The target was ribosome modulation factor from Microbulbifer, a small protein whose family helps bacteria put their ribosomes into hibernation. The site was a mostly helical surface with adjoining loops, and the binder was a nanobody of 126 residues, numbered here sequentially rather than by an antibody scheme.

Target sequence, possibly a single domain: MKRQKRNPNDRALHKGYVAAVQGRDHDSCPYQSGSLHQEWVNGWRQGREDIWSGFGPAAQAQRLESM

Starting nanobody: QVQLQESGGGLVQAGGSLRLSCAASGGTLSNYAMAWFRQAPGKAREFAAGIFWGSGYTDYEDSVKGRFTISRDNAKNTMYLQMNSLKPEDTAVYYCAALELNPDDPSVDVNARQYWGKGTQVTVSS

Predicted starting complex, target first:
């Protein structure tokens, strides 16, 4: 059995993540229910957390004003 | 290049309210996520509230949810933080911050430009 190149759940997770970092609301999810909906929401939550964590001391040290 | 200036801090009694302002200049904010962070004495700086300028979507740290309201006025290029039901533990320096979102690669980019205000002191007495 040949391994598939991409898991639909992994794609849904990534799409949720991208939506969150672009500032799109939770209700922008393209999936109505099931495991794809759940993975999208999981990714969305992670992206929201990552956005606000991006302001942390490590991110601040990497990117100073006017650079 | 975006410059950020906070105002509205001060001394207030517990249970009181304050409204902080963050005026932005030097650029448009449409591709930015903006936030208020706070740093209490001897503690790490922590996220309090954030807003995506373009969409207007907001998010809050659990400890301030229901008491603080973040908003924006697009015409004045200004973000606000309405702080109600203030508690002594809200005492901190409050920082306005902006993070540039990458429209071509919508992921959190460790090289994304970010800008910080100098902070405004909020002191809540019991």
């Amino acid at each position: 059995m040949k391994r598939q190149k991409r898991n639909p759940n992994d794609r849904a997770l990534h799409k949720g993540y991208v939506a969150a970092v672009q500032g799109r609301d939770h209700d922008s999810c393209p999936y109505q229910s099931g495991s794809l909906h759940q993975e999208w929401v999981n990714g969305w939550r992670q992206g929201r957390e990552d956005i606000w964590s991006g302001f942390g001391p490590a991110a601040q040290a990497q990117r100073l004003e006017s650079m | 290049q975006v410059q950020l200036q906070e105002s509205g801090g001060g001394l207030v009694q517990a249970g009181g309210s304050l409204r902080l302002s963050c005026a932005a200049s030097g650029g448009t904010l449409s591709n930015y996520a903006m936030a208020w962070f706070r740093q209490a004495p001897g503690k790490a700086r922590e996220f309090a509230a954030g807003i995506f300028w373009g969409s207007g979507y907001t998010d809050y740290e659990d400890s301030v949810k229901g008491r603080f309201t973040i908003s924006r006025d697009n015409a004045k290029n200004t973000m606000y933080l309405q702080m109600n039901s203030l508690k002594p533990e809200d005492t901190a320096v409050y920082y306005c911050a902006a993070l540039e979102l990458n429209p071509d690669d919508p992921s959190v980019d460790v090289n994304a430009r970010q800008y910080w205000g100098k902070g405004t002191q909020v002191t809540v007495s019991s």

Every structure and change in binding described here was predicted, and none was measured.

At the start, binder A33, A35, F47 and F52 surrounded target W52, while binder A35, F37, A97, L99 and W116 enclosed target F55. In CDR2, binder D59 formed a salt bridge with target R48 and a hydrogen bond with target W52. CDR3 reached target V18, D50, I51 and G54. Each mutant was built from the incumbent, the best design up to that point, and compared with it.

The first mutation was V110T, in CDR3, and predicted binding held. Valine had made no steady contact, whereas the similarly shaped threonine hydrogen-bonded to the backbone of target G54. An exposed hydrogen bond replaces one to water, which may be why it earned nothing. The incumbent stayed.

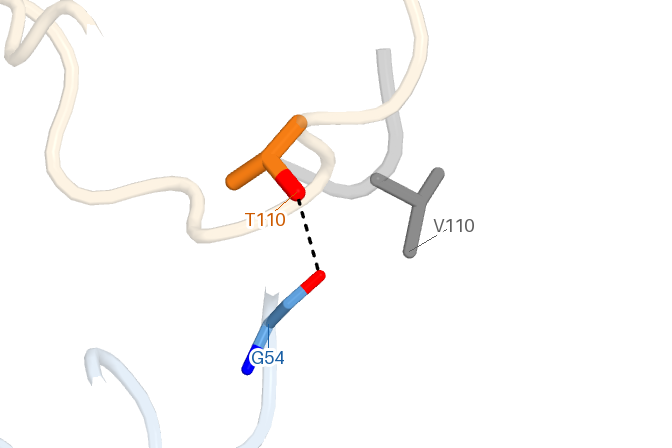
V110T (old side chain gray, new orange) near target G54 (blue), with the old binder laid onto the new pose. These views use one predicted model apiece and draw its polar contacts as dashes; the text follows the consensus of the predictions, so the two can differ.

Predicted binding after Q114K, also in CDR3, was on par with the incumbent's. Glutamine had hydrogen-bonded to the backbone of target G54, and lysine only grazed that residue. The bond appeared dispensable, but the mutation was not kept.

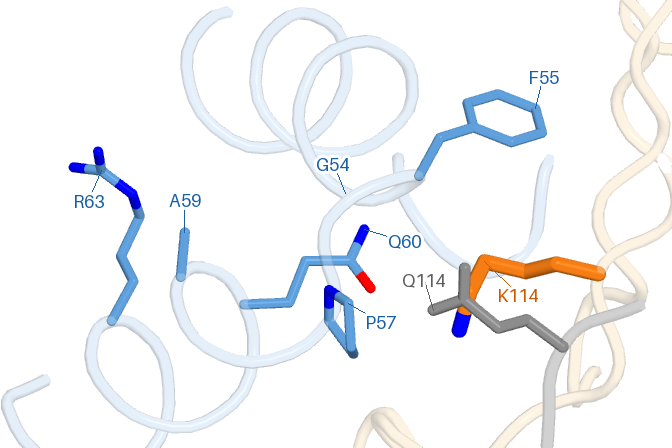
Q114K with target G54, F55, A59 and Q60.

With F52L in CDR2, binding held steady in the model. Phenylalanine had lain against target G23, R48, I51 and W52, and leucine kept all but R48. A smaller hydrophobic side chain apparently sufficed, though without a gain the incumbent retained F52.

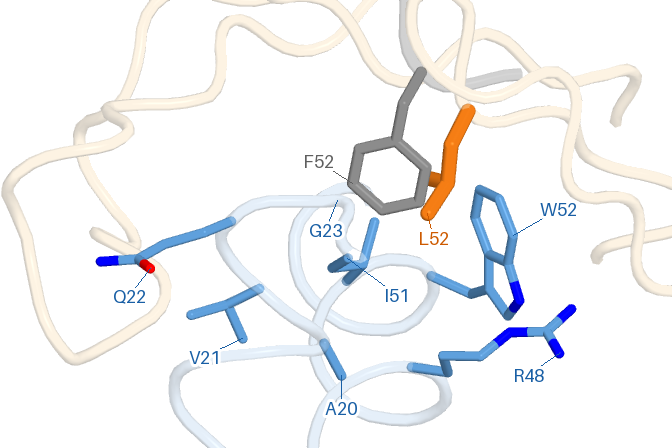
F52L among target G23, R48, I51 and W52.

When D59W, P106S and A112Q were modeled together, the complex was destabilized, and the mutant was dropped. It could not be placed reliably on the target, so only the old contacts offered clues. Tryptophan could not reproduce the salt bridge from binder D59 to target R48, a plausible cost. However, binder P106 had rested on target V18, and even A112, with no steady contact, could not be ruled out.

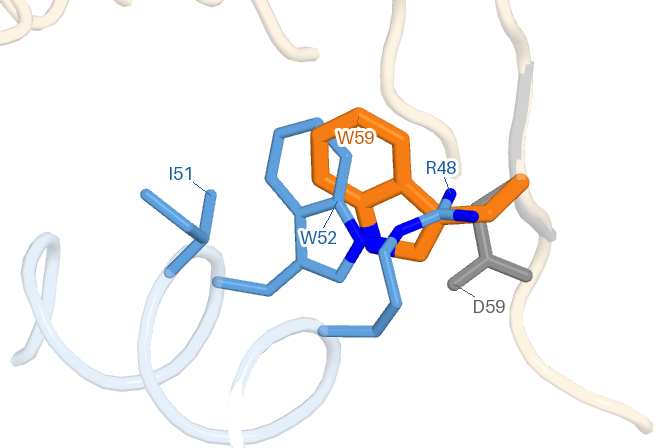
D59W laid onto the incumbent's pose, with target R48, I51 and W52.

The I51L mutant and the incumbent were predicted to bind about equally. Both isomers at this CDR2 position only brushed target W52, so the exchange did little at the interface and was not adopted.

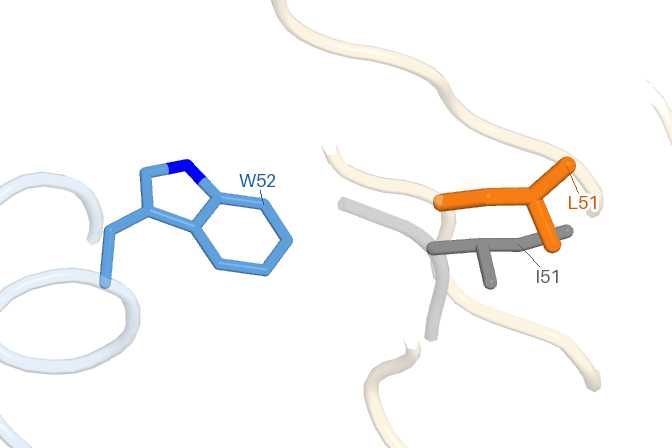
Binder mutation I51L beside target W52.

Together, I51P, F52L and Y57F in CDR2 were expected to lower affinity, and were rejected. No dependable pose emerged. F52L had been tolerated alone, which pointed toward the other mutations or the combination. Proline could have distorted the strand entering the loop, while phenylalanine lacked the hydroxyl with which binder Y57 could hydrogen-bond to target R48.

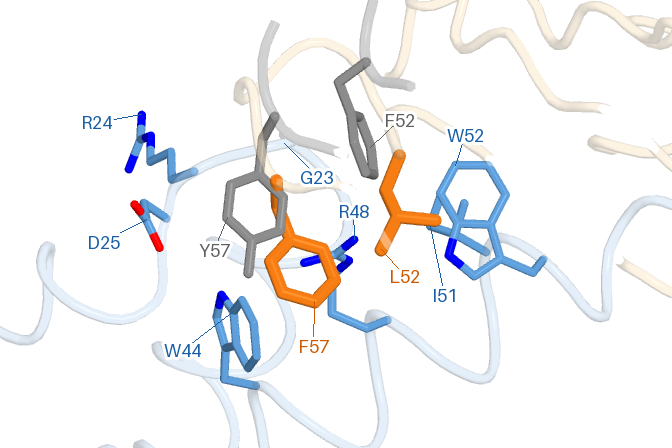
Y57F and F52L laid onto the incumbent's pose, with target G23, D25, W44, R48, I51 and W52.

Next came Y57M, under which predicted binding held. Tyrosine had packed against target D25, W44 and R48 besides hydrogen-bonding to R48. The flexible methionine lay along target G23, R24 and D25 instead, and binder F52 lost its contact with target R48. The new loop contacts may have offset the losses, and the incumbent stood.

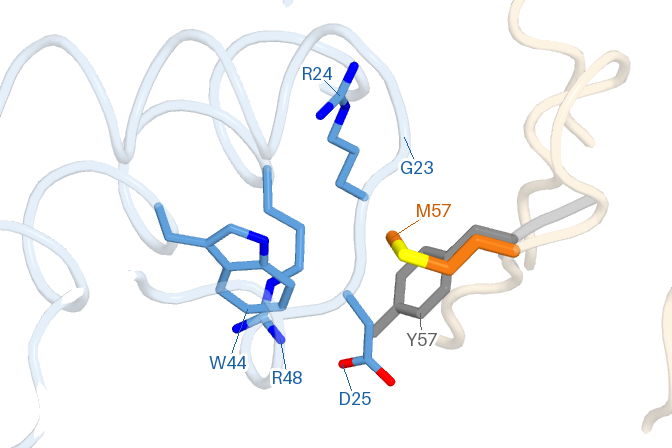
Y57M with target G23, R24, D25, W44 and R48.

After A35R, A97R and L101I, predicted binding was far worse than the incumbent's, and the set was discarded. Both alanines had lined the pocket for target F55, with A35 also touching target W52, whereas binder L101 had only skimmed target V21 and I51. Two long, charged side chains probably crowded a space suited to aromatic rings, although no trustworthy pose or single mutant confirmed this.

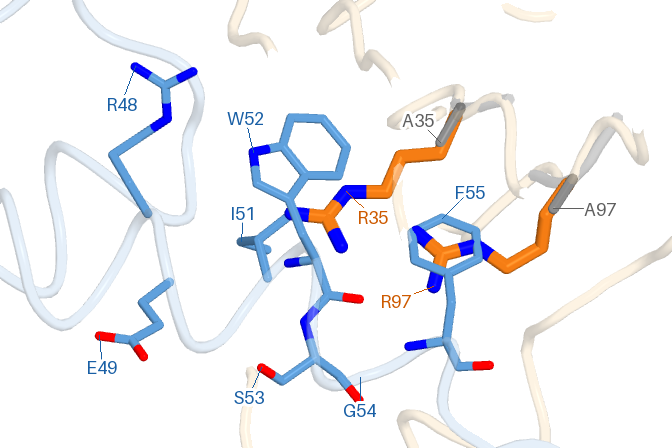
A35R and A97R laid onto the incumbent's pose, with target I51, W52 and F55.

With Y57R, V108M and R113P combined, modeled binding dropped and the pose was uncertain. Arginine at 57 could have repelled target R48, methionine could have fitted poorly where binder V108 met target D50 and I51, and proline could have bent CDR3, although R113 had no steady contact. These possibilities were not separated, and none of the mutations was kept.

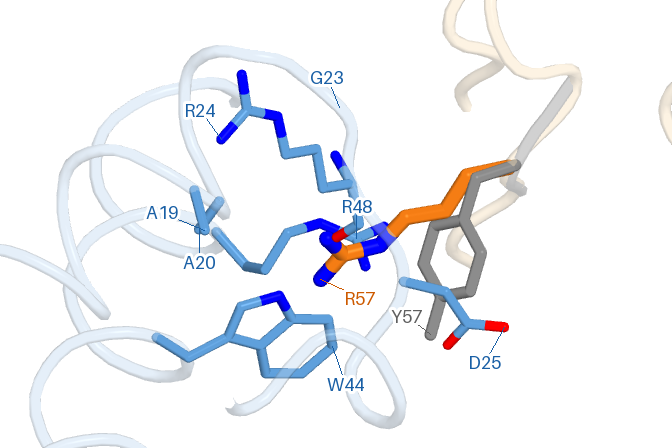
Y57R laid onto the incumbent's pose, with target D25, W44 and R48.

When Y57F was modeled alone, the stability of the complex was essentially unaffected. The ring still touched target W44 but lost target D25 and R48, including the hydrogen bond. The incumbent remained. With Y57F and F52L each tolerated singly, I51P became the likelier cause of the earlier CDR2 setback, though a joint effect was still possible.

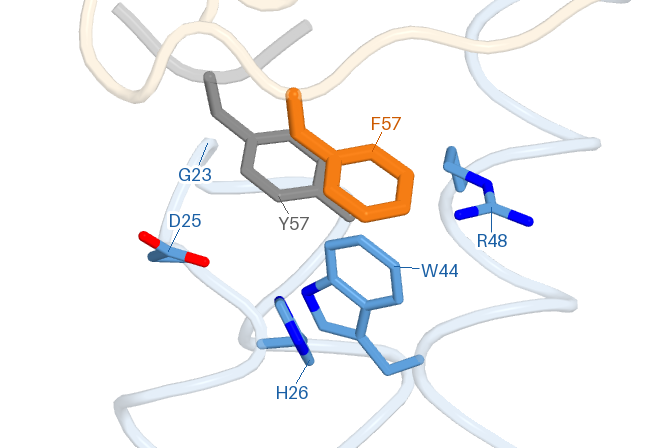
Y57F with target D25, W44 and R48.

The mutant carrying G50D, T58Y and R113M was predicted to bind more weakly than the incumbent and was set aside. In CDR2, G50 had lightly touched target W52 and T58 had grazed target R48, while R113 had no steady partner. Aspartate may have put charge and bulk too near the target's tryptophan, but without a credible pose this was conjecture.

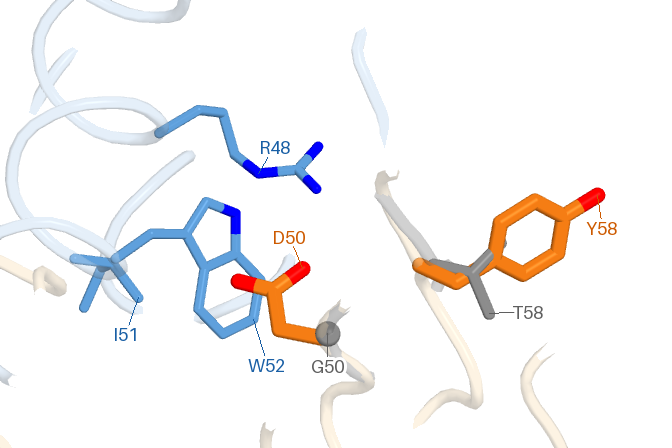
T58Y and G50D laid onto the incumbent's pose, with target R48, I51 and W52.

Y57S was expected to raise affinity greatly, and this mutant became the incumbent. Serine kept a hydrogen bond to target R48 while giving up tyrosine's packing on target D25, W44 and R48. Methionine and phenylalanine, both large and lacking that bond, had gained nothing, and tyrosine had the bond along with bulk. One reading was that a small hydroxyl-bearing residue satisfied the arginine without crowding it, although the contacts did not explain the size of the gain.

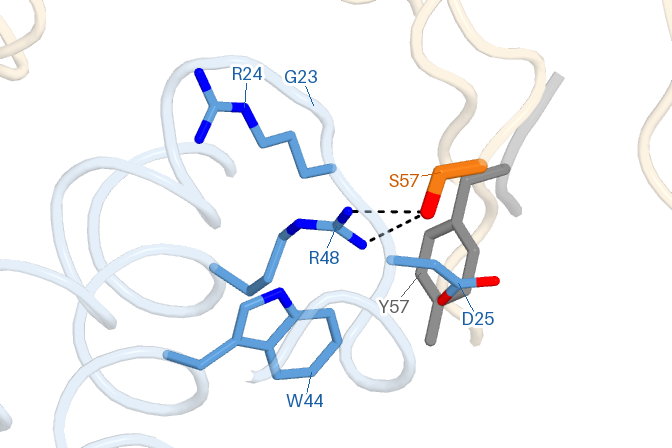
Y57S with target D25, W44 and R48.

V110T was then tried alongside S57, and predicted binding again held. This time neither valine nor threonine made a steady contact, so the earlier bond to target G54 did not recur. The incumbent was unchanged.

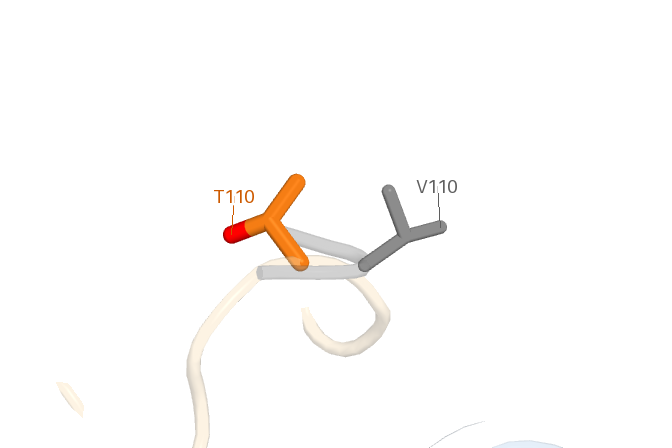
V110T, with no target residue near enough to be drawn.

Predicted binding after S55T, P106N and V110T was better than the incumbent's, and all three were carried forward. In CDR2, threonine kept serine's hydrogen bond to the backbone of target G23 and added packing there, plausibly through its extra methyl group. In CDR3, proline had touched target V18 and Q22, and asparagine retained only V18. T110 still had no steady contact and had been neutral alone, so the gain more likely involved position 55 or 106, but neither mutation was tested singly.

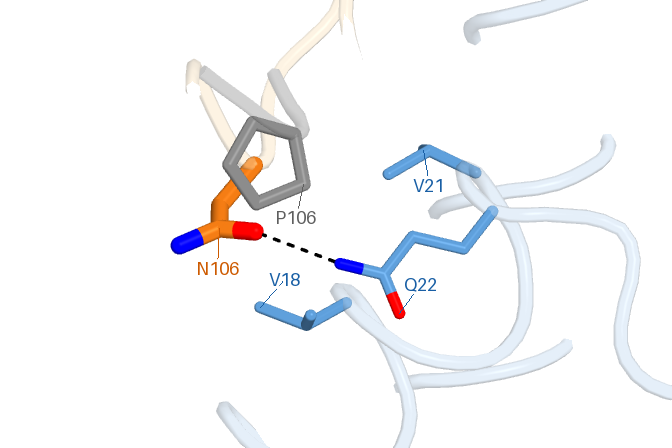
P106N with target V18, V21 and Q22.

With T58A, binding held steady in the model. Alanine, like threonine, was only in glancing contact with target R48, suggesting that the hydroxyl contributed little. The incumbent kept T58.

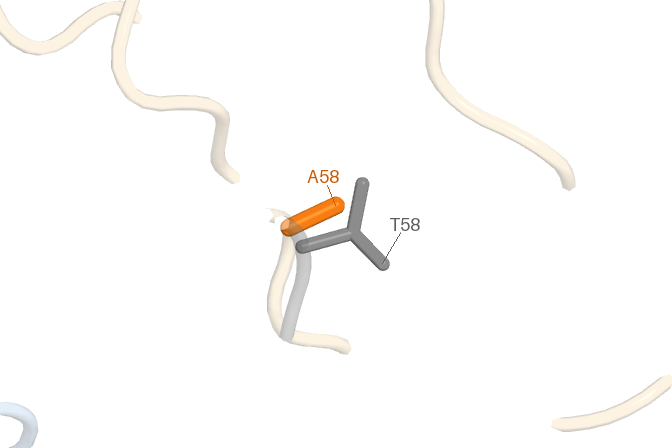
T58A, with no target residue within drawing range.

When T58A, D109S and Q114K were modeled together, the complex was about as stable as before, and they were not adopted. A58 brushed target D25 and R48, and position 109 had no steady contact either way. K114 traded glutamine's hydrogen bond to target G54 and packing on target A59 for packing on target G54 and F55, apparently at little cost.

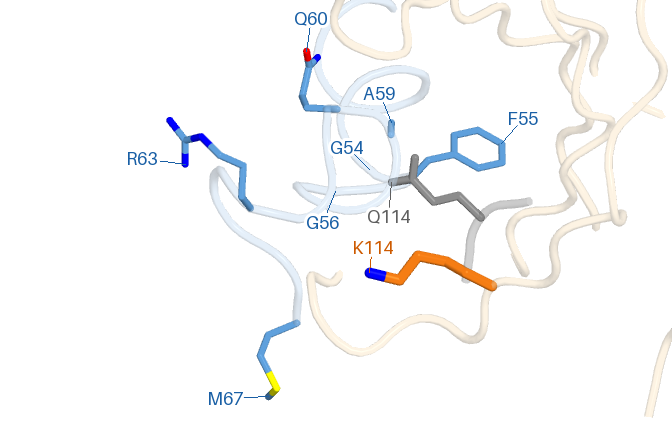
Q114K with target G54, F55, A59 and Q60.

The best design overall carried S55T, Y57S, P106N and V110T. It was predicted to bind far better than the starting nanobody, with moderate confidence in the modeled interface, which also showed framework R45 hydrogen-bonding to target Q60.

Final nanobody: QVQLQESGGGLVQAGGSLRLSCAASGGTLSNYAMAWFRQAPGKAREFAAGIFWGTGSTDYEDSVKGRFTISRDNAKNTMYLQMNSLKPEDTAVYYCAALELNPDDNSVDTNARQYWGKGTQVTVSS

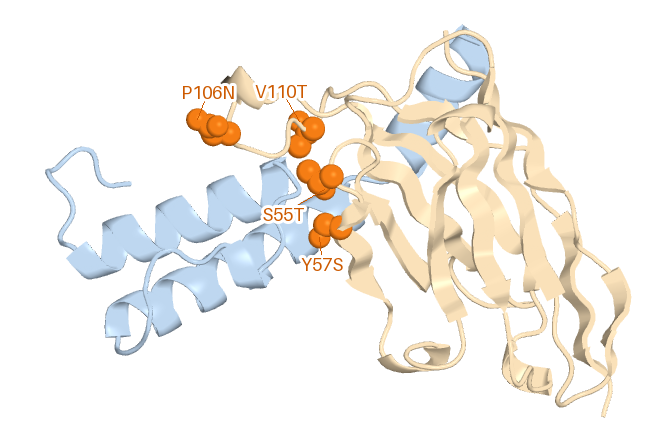
The final complex, with the target pale blue, the binder pale orange and side chains that differ from the start as orange spheres.

Overall, the predictions favored a binder that cradled target W52 and F55, with small residues at binder positions 33, 35 and 97 and hydrophobic walls at 37, 47, 52, 99 and 116. Most of these were never varied alone, though 52 accepted leucine. Around target R48, the favored arrangement was aspartate at 59 and, most clearly, serine rather than a large side chain at 57. The best design also placed threonine at 55 against target G23, asparagine at 106 against target V18, and valine at 108 against target D50 and I51, while 58, 110 and 114 tolerated the single changes tried. The changes to avoid, all inferred from combined mutants, were chiefly bulk or charge near the target's W52 and F55 rings, and also loss of the salt bridge to target R48, positive charge beside that arginine, and proline at binder positions 51 or 113.